Mutations in a nanobody modelled against a Rad60/SUMO-like protein

The target was the Rad60/SUMO-like domain-containing protein of Aureobasidium pullulans, possibly a single domain of it.

Target sequence: MTSYATDPEMLEPTITVMLMVEKPISGYERLEIKMRRNSSFGKLASLLRTKFDYAAKHVLQTGDLDEWKIIFDTDTPASLKLEDRAQLRFVRSDIEPLDASKIL

Starting nanobody, numbered sequentially along the chain: QVQLQESGGGLVQPGGSLRLSCAASGSTGSIYEEGWYRQDPGKGRELVALIDNRGRTYYAGSVKGRFTISRDNAKNTVYLEMSSLKPEDTAVYYCNALVDLVEGIYQIFWGQGTQVTVSS

Modelled complex:
Amino acid sequence: MTSYATDPEMLEPTITVMLMVEKPISGYERLEIKMRRNSSFGKLASLLRTKFDYAAKHVLQTGDLDEWKIIFDTDTPASLKLEDRAQLRFVRSDIEPLDASKIL
Amino acid sequence: QVQLQESGGGLVQPGGSLRLSCAASGSTGSIYEEGWYRQDPGKGRELVALIDNRGRTYYAGSVKGRFTISRDNAKNTVYLEMSSLKPEDTAVYYCNALVDLVEGIYQIFWGQGTQVTVSS
């Protein structure tokens, strides 16, 4: 509840996410992204597909070494309860991220 | 892409002064905020000072009144003027830049760091 935790920007809370974008042959392009906790991952995914033309079929996932979960376009850092420096990857997948009904 | 290069670090006696520089190159027109952080071995990076694209500044309590962050837009360079330096200011100093990607989402770029050592 300190003013310093929210004060410099007078803005919505943010987190940093550690993003790996799978390259076409091997390896990852690594990005460090700061985003508001209420920003949709659909905006990020759309931007990444524009920035990396090979990534048209990539999907965002969050997780760690052993378990990765699909991030859908309507998800936000807040809705997923992500903590600062959460690990994300943007990798090729068969699952369509626009269809949030598949969560149910 | 933004590349950042720090300079100006070195060895200084307690009570001395240094000016660190962070020169930005590349697509600098989208920089939203720049800052200085410092790091002791084995620890995470600690925020020191920030300056945003409107010129607003923030300082960590431990450096307020002793350090000043400023920007020269013509040179795409951010400075950290450090005075009244103490041994506890010894660290590797890193600059960063937040580049506006889309509303509420920024990419973070870091420099390589410059060593500041305050020693009697």
């Amino acid at each position: 509840m300190t003013s310093y935790a929210t004060d410099p920007e007078m803005l919505e809370p943010t987190i940093t996410v550690m993003l790996m974008v799978e390259k076409p042959i091997s390896g990852y392009e690594r990005l460090e992204i700061k985003m508001r906790r209420n920003s949709s991952f659909g905006k990020l995914a759309s931007l990444l597909r524009t920035k990396f033309d090979y990534a048209a079929k990539h999907v965002l996932q969050t997780g760690d070494l052993d378990e990765w979960k699909i991030i859908f376009d309507t998800d936000t850092p807040a809705s997923l309860k992500l903590e600062d420096r959460a690990q994300l990857r943007f990798v090729r997948s068969d699952i369509e991220p626009l269809d949030a009904s598949k969560i149910l | 892409q933004v590349q950042l290069q720090e300079s100006g670090g070195g060895l200084v006696q307690p009570g001395g002064s240094l000016r660190l520089s962070c020169a930005a190159s590349g697509s600098t027109g989208s920089i939203y905020e720049e800052g200085w952080y410092r790091q002791d071995p084995g620890k995470g990076r600690e925020l020191v000072a920030l300056i945003d694209n409107r010129g607003r500044t923030y300082y960590a309590g431990s450096v307020k009144g002793r350090f000043t962050i400023s920007r020269d837009n013509a040179k795409n360079t951010v400075y950290l003027e450090m005075s009244s330096l103490k041994p506890e200011d010894t660290a590797v100093y890193y600059c960063n830049a937040l580049v506006d990607l889309v509303e509420g989402i920024y990419q973070i770029f870091w420099g390589q760091g410059t060593q500041v050592t305050v020693s009697s």

All structures, and the effect of every mutation on binding, were predicted by computer rather than measured.

1. When lysine was introduced in place of the binder's Tyr32, in CDR1, the predicted verdict for binding was no change. The tyrosine had hydrogen-bonded to the target's Glu9, whereas lysine found no lasting partner. That bond apparently mattered little, and the starting design was retained.

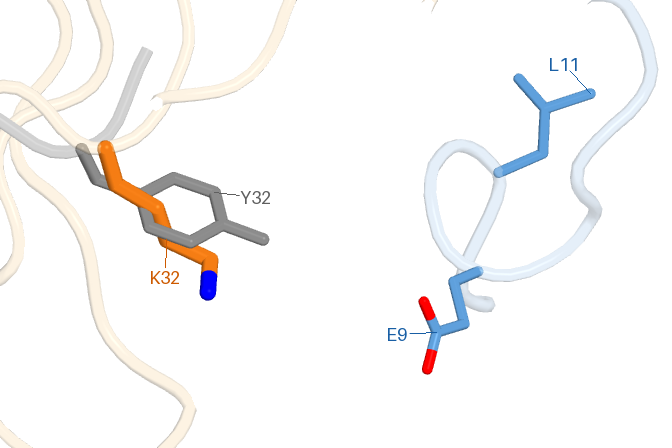
Lysine in place of Tyr32 near the target's Glu9 and Leu11, with the old side chain gray, the new one orange and target residues blue. Throughout, dashed lines are the polar contacts of just the one model drawn; the text counts only contacts that most of the models share.

2. Taken on its own, valine in place of Ile108, in the binder's CDR3, appeared to favor binding in the model. Both residues made a backbone hydrogen bond with Glu32 on a target strand and lay against Glu32 and Lys34. Both are beta-branched and suit strands, and the unchanged contacts did not explain the gain. This variant became the best design so far.

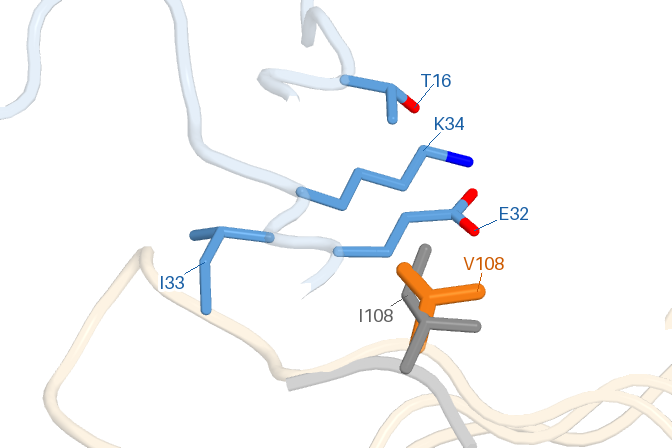
Valine in place of Ile108, with the target's Glu32, Ile33 and Lys34.

3. Arginine in place of the binder's Val108 was expected to weaken binding. It kept the backbone bond and added a salt bridge to the target's Glu32, but put positive charge beside Lys34 instead of packing against it. The binder shifted, losing contacts with the target's Met10 and Ser39. Repulsion may have outweighed the new ion pair, and valine stayed.

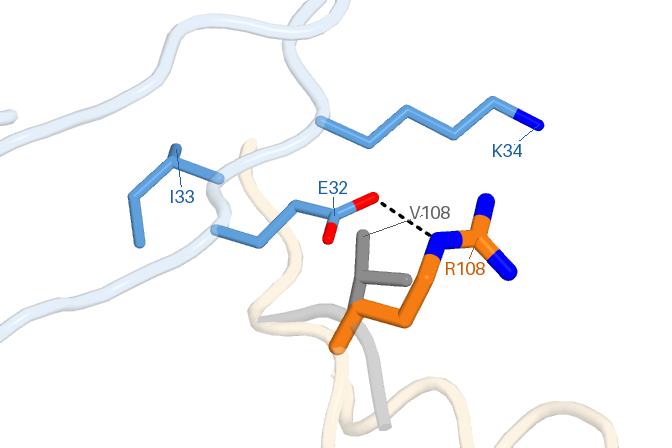
Arginine in place of Val108, with the target's Glu32, Ile33 and Lys34.

4. With tyrosine in place of Arg56, in the binder's CDR2, predicted binding was on par with that of the best design so far. Arginine had formed salt bridges with the target's Asp7 and Glu9, while tyrosine only grazed Thr6. The binder moved, and its Leu50 left the target's Met10. The salt bridges seemed dispensable in this design, but the mutation was not adopted.

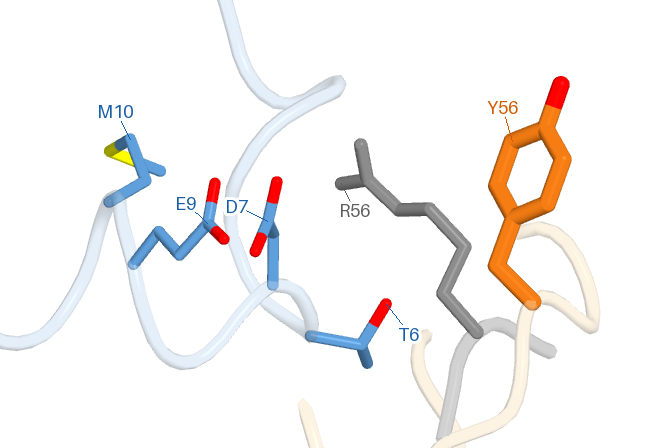
Tyrosine in place of Arg56, with the target's Thr6, Asp7, Glu9 and Met10.

5. Introducing phenylalanine in place of the binder's Tyr59, in CDR2, made no difference to predicted binding. Tyrosine had rested against Ser3 and Tyr4 near the target's N-terminus, and without the hydroxyl the ring held no persistent contact. The interaction was probably peripheral, and tyrosine remained.

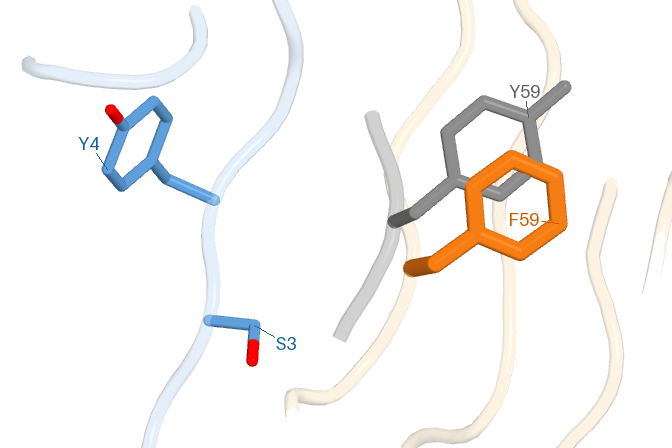
Phenylalanine in place of Tyr59, with the target's Ser3 and Tyr4.

6. By itself, aspartate in place of Gly104, in the binder's CDR3, appeared to strengthen modelled binding. Glycine had offered only backbone hydrogen bonds, to the target's Arg36 and Ser39. Aspartate kept the first, lay against Arg36 and formed a salt bridge with it, a likely source of the gain. The binder also repositioned: its Tyr32 reached the target's Ala5, its Glu33 hydrogen-bonded to Ala5 and Thr6, and its Leu50 left Met10. The mutation was carried forward with Val108.

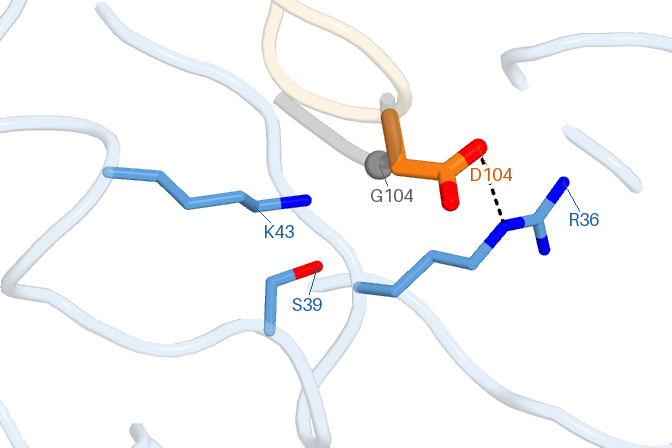
Aspartate in place of Gly104, with the target's Arg36, Ser39 and Lys43.

7. Asparagine in place of the binder's Arg56 was predicted to weaken binding. Arginine now lay against the target's Thr2 and Tyr4, whereas the shorter asparagine met Thr6. Hydrogen bonds from the binder's Glu33 and Thr57 to this N-terminal segment disappeared. Since tyrosine had been tolerated, albeit in an earlier design, size may have mattered more than charge. Arginine was kept.

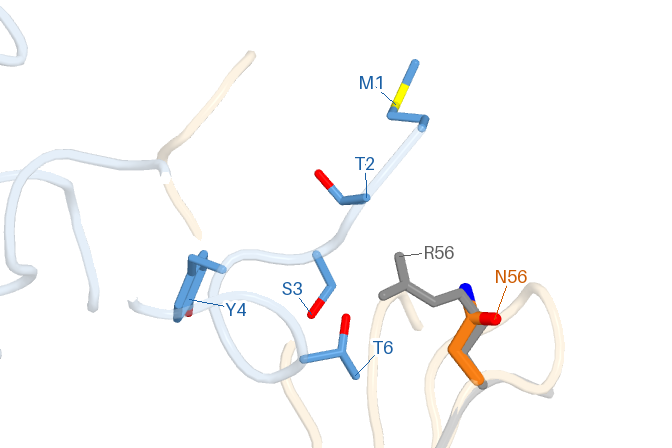
Asparagine in place of Arg56, with the target's Thr2, Tyr4 and Thr6.

8. With glutamate in place of Leu98, in the binder's CDR3, computed binding was far worse than that of the best design so far. Leucine had packed against the target's Ala5 and Lys34. Glutamate formed a salt bridge with Lys34 but lost Ala5, and as the binder shifted, its Tyr32 and Glu33 also let go of the N-terminal segment. The ion pair probably could not repay the cost of stripping water from a carboxylate in a site suited to hydrocarbon. Leucine stayed.

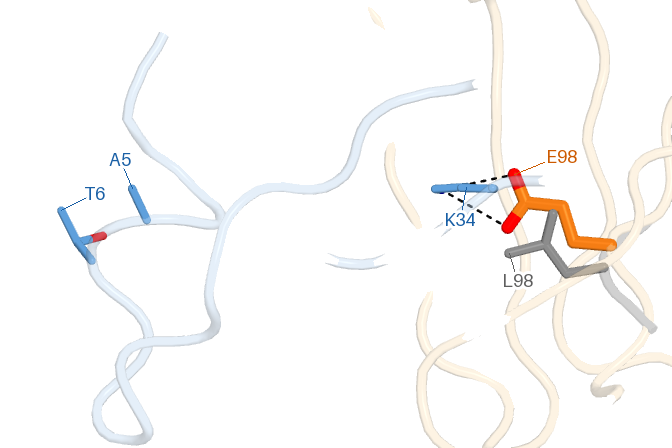
Glutamate in place of Leu98, with the target's Ala5, Thr6 and Lys34.

9. When tryptophan was introduced in place of Tyr106, in the binder's CDR3, the predicted verdict was improvement. The backbone hydrogen bond with the target's Lys34 persisted. Tyrosine had leaned on Ala5, whereas tryptophan lay along Lys34, Met35 and Arg36. Its broader ring plausibly covered more of the strand, including the hydrocarbon stems of the basic residues. Trp106 joined Asp104 and Val108 in the best design so far.

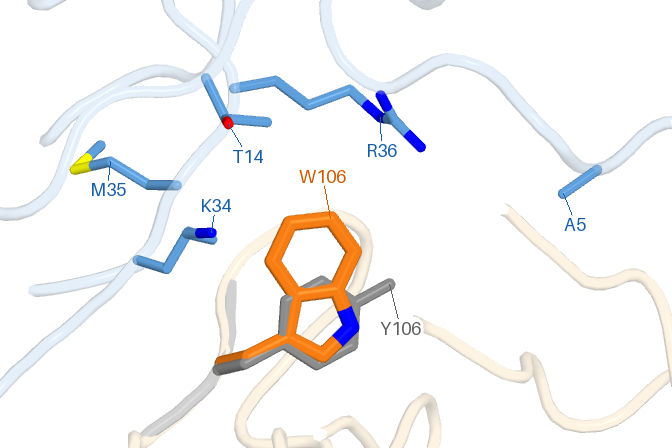
Tryptophan in place of Tyr106, with the target's Ala5, Lys34, Met35 and Arg36.

10. Taken alone, asparagine in place of the binder's Asp52, in CDR2, appeared neutral for predicted binding. Aspartate had no regular partner, while the uncharged amide settled against the target's Met10. The binder shifted, bringing its Leu50, Arg56 and Tyr58 onto the target's Met10, Asp7 and Leu11, respectively. These extra contacts brought no evident benefit, and the variant was set aside.

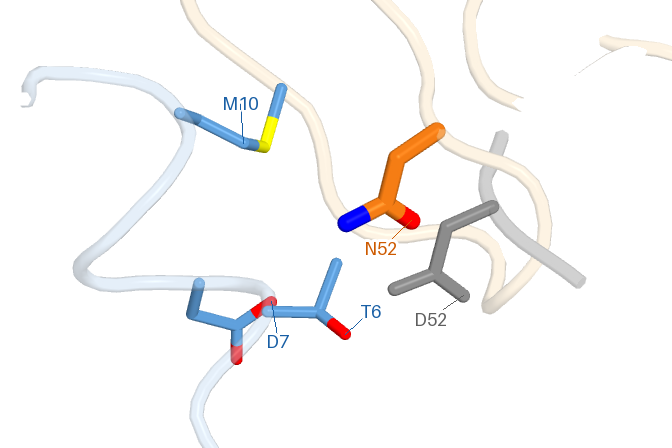
Asparagine in place of Asp52, with the target's Thr6, Asp7 and Met10.

11. Asparagine in place of Glu103, in the binder's CDR3, was expected to impair binding. Both residues hydrogen-bonded through their backbone to Lys43 on the target's helix, so the contacts did not account for the loss. A longer-range attraction between glutamate and that lysine was one possibility. Glutamate was retained.

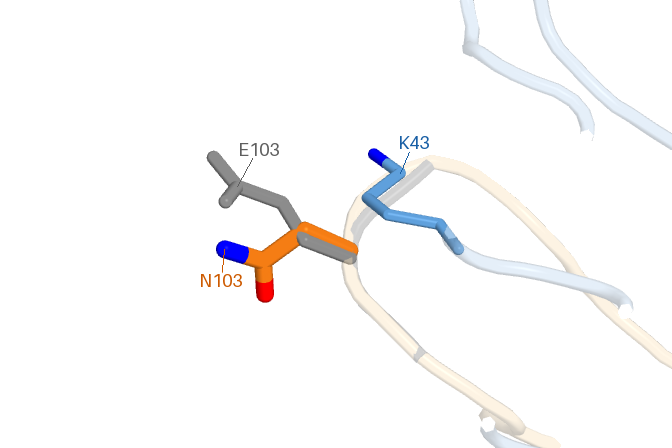
Asparagine in place of Glu103, with the target's Lys43.

12. With glycine in place of the binder's Tyr58, in CDR2, modelled binding matched that of the best design so far. The ring had rested on the target's Asp7, while glycine merely brushed Thr2 and Tyr4. Losing the whole side chain without penalty suggested that it contributed little. The mutation was not taken up.

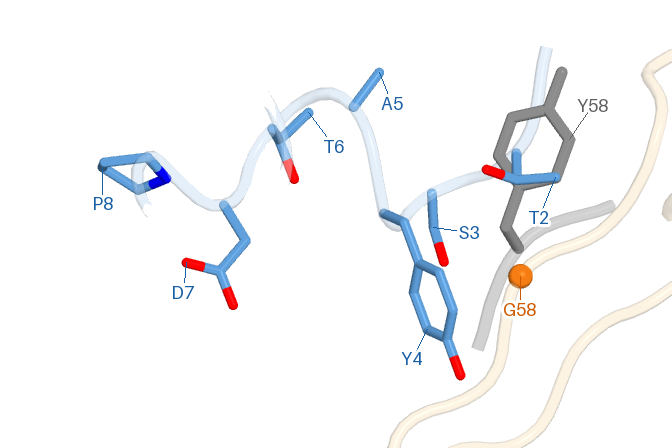
Glycine in place of Tyr58, with the target's Thr2, Tyr4 and Asp7.

13. Introducing phenylalanine in place of the binder's Tyr32 produced no change in predicted binding. In this design tyrosine made only glancing contact with the target's Arg36, whereas phenylalanine packed against Ala5. Together with the earlier lysine, this suggested a permissive position. Tyrosine was left in place.

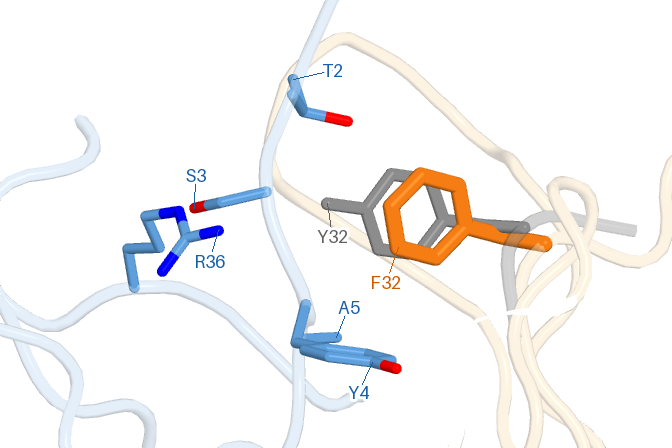
Phenylalanine in place of Tyr32, with the target's Ala5 and Arg36.

14. On its own, tyrosine in place of the binder's Asp104 appeared to disfavor binding in the model. It preserved the backbone bond and packing with the target's Arg36, but could not form the salt bridge. The binder's Ile105 also lost contact with Lys43, and its Trp106 with Arg36. As aspartate had outperformed both glycine and tyrosine, its charge seemed the useful feature, and it was kept.

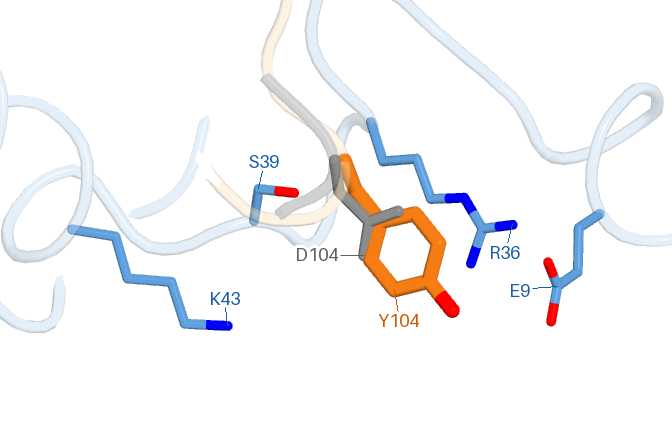
Tyrosine in place of Asp104, with the target's Arg36, Ser39 and Lys43.

15. Glutamate in place of the binder's Trp106 was expected to weaken binding severely. Tryptophan had covered the target's Lys34, Met35 and Arg36, but with glutamate the complex could not be modelled reliably, leaving its contacts unknown. Despite the two basic neighbors, the site apparently needed a broad ring more than an opposite charge. Tryptophan remained.

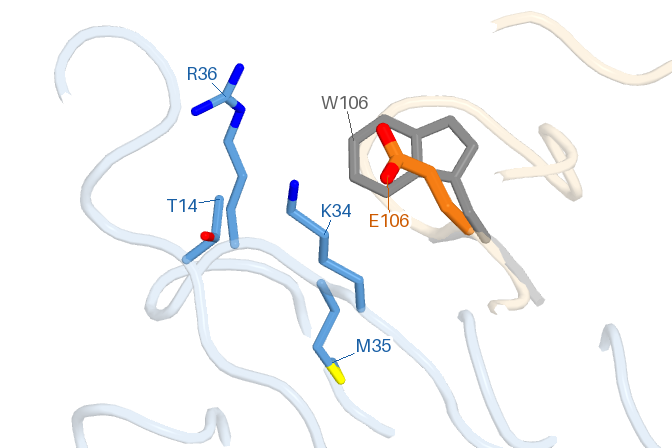
Glutamate in place of Trp106, with the target's Lys34, Met35 and Arg36.

16. With alanine in place of the binder's Thr57, in CDR2, predicted binding was level with that of the best design so far. Threonine had shared a backbone hydrogen bond with the target's Ala5, while alanine made no enduring contact. This link seemed expendable, and the variant was not adopted.

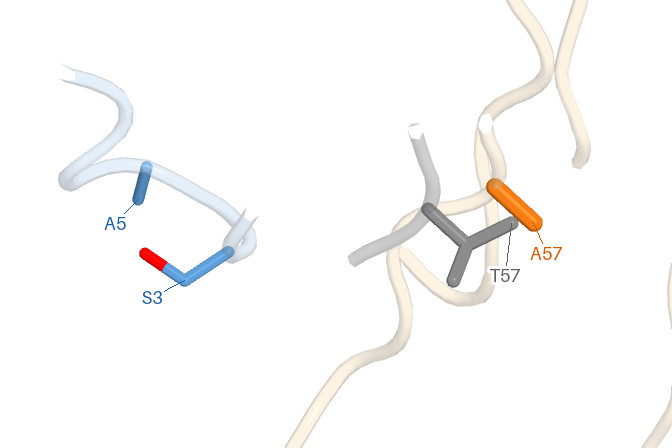
Alanine in place of Thr57, with the target's Ser3 and Ala5.

17. When aspartate was introduced in place of the binder's Val108, the predicted verdict was severe impairment. The backbone bond survived, but the carboxylate sat close to the like-charged Glu32 of the target, and packing against Lys34 was lost. Considering arginine too, it seemed that either charge met repulsion from one of these two neighbors. Valine was retained.

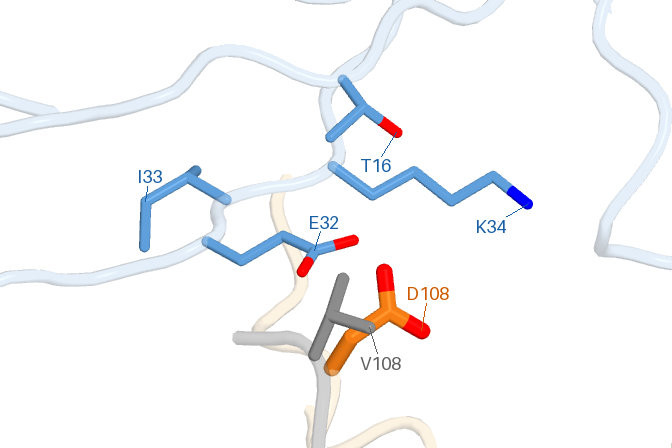
Aspartate in place of Val108, with the target's Glu32, Ile33 and Lys34.

18. Taken on its own, leucine in place of the binder's Tyr58 appeared neutral for modelled binding. It gave up the ring's contact with the target's Asp7 and established no other. As with glycine, the loss seemed unimportant, and tyrosine stayed.

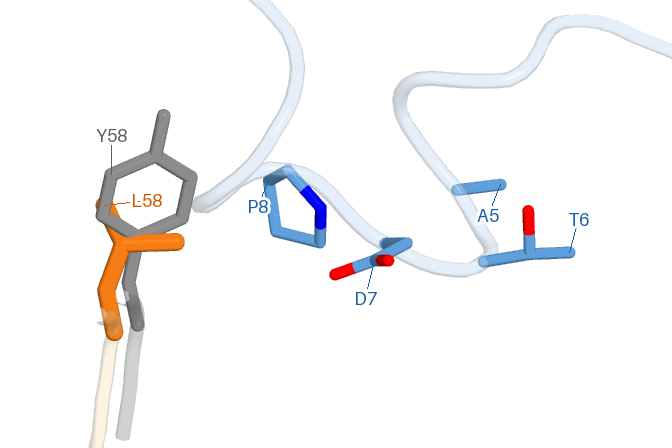
Leucine in place of Tyr58, with the target's Asp7 and its neighbors.

The best design overall was variant 9, carrying Asp104, Trp106 and Val108. It was predicted to bind far better than the starting nanobody, and its interface was modelled with confidence.

Final sequence: QVQLQESGGGLVQPGGSLRLSCAASGSTGSIYEEGWYRQDPGKGRELVALIDNRGRTYYAGSVKGRFTISRDNAKNTVYLEMSSLKPEDTAVYYCNALVDLVEDIWQVFWGQGTQVTVSS

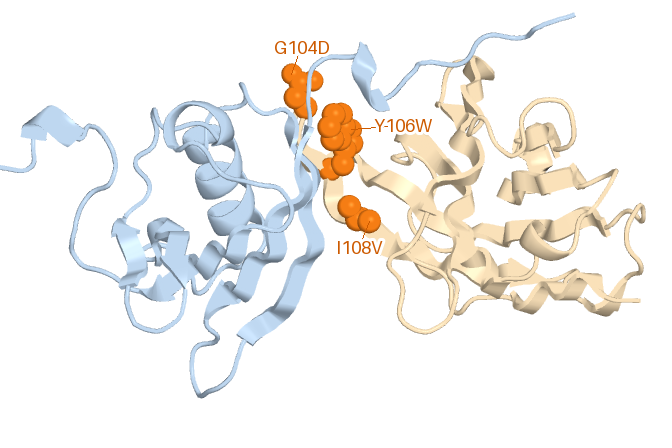
The final complex, with the target pale blue, the binder pale orange and the side chains that differ from the start as orange spheres.

The predictions favored an interface carried by CDR3, with the backbone of binder positions 104, 106 and 108 hydrogen-bonded to the target's Arg36, Lys34 and Glu32. The preferred side chains were an acid at 104 to pair with Arg36, a large aromatic at 106 to cover the strand, and a small branched hydrophobe at 108. Leucine at 98, against the target's Lys34, and glutamate at 103, by Lys43, each fared better than the one alternative tried.

Other binder contacts persisted but were not tested: Leu101 with the target's Leu47, Ile105 with Met35, Ser39, Lys43 and Leu44, Gln107 with Ile33, and Trp110 with Glu32. CDR1 and CDR2, facing the target's N-terminal segment, tolerated most mutations but yielded no gain.

The predictions argued against glutamate at binder positions 98 and 106, either charge at 108, tyrosine at 104, and asparagine at 56 or 103. A new salt bridge was favored where it added to existing packing, as at 104, but not where it replaced a hydrophobic side chain, as at 98 and 108.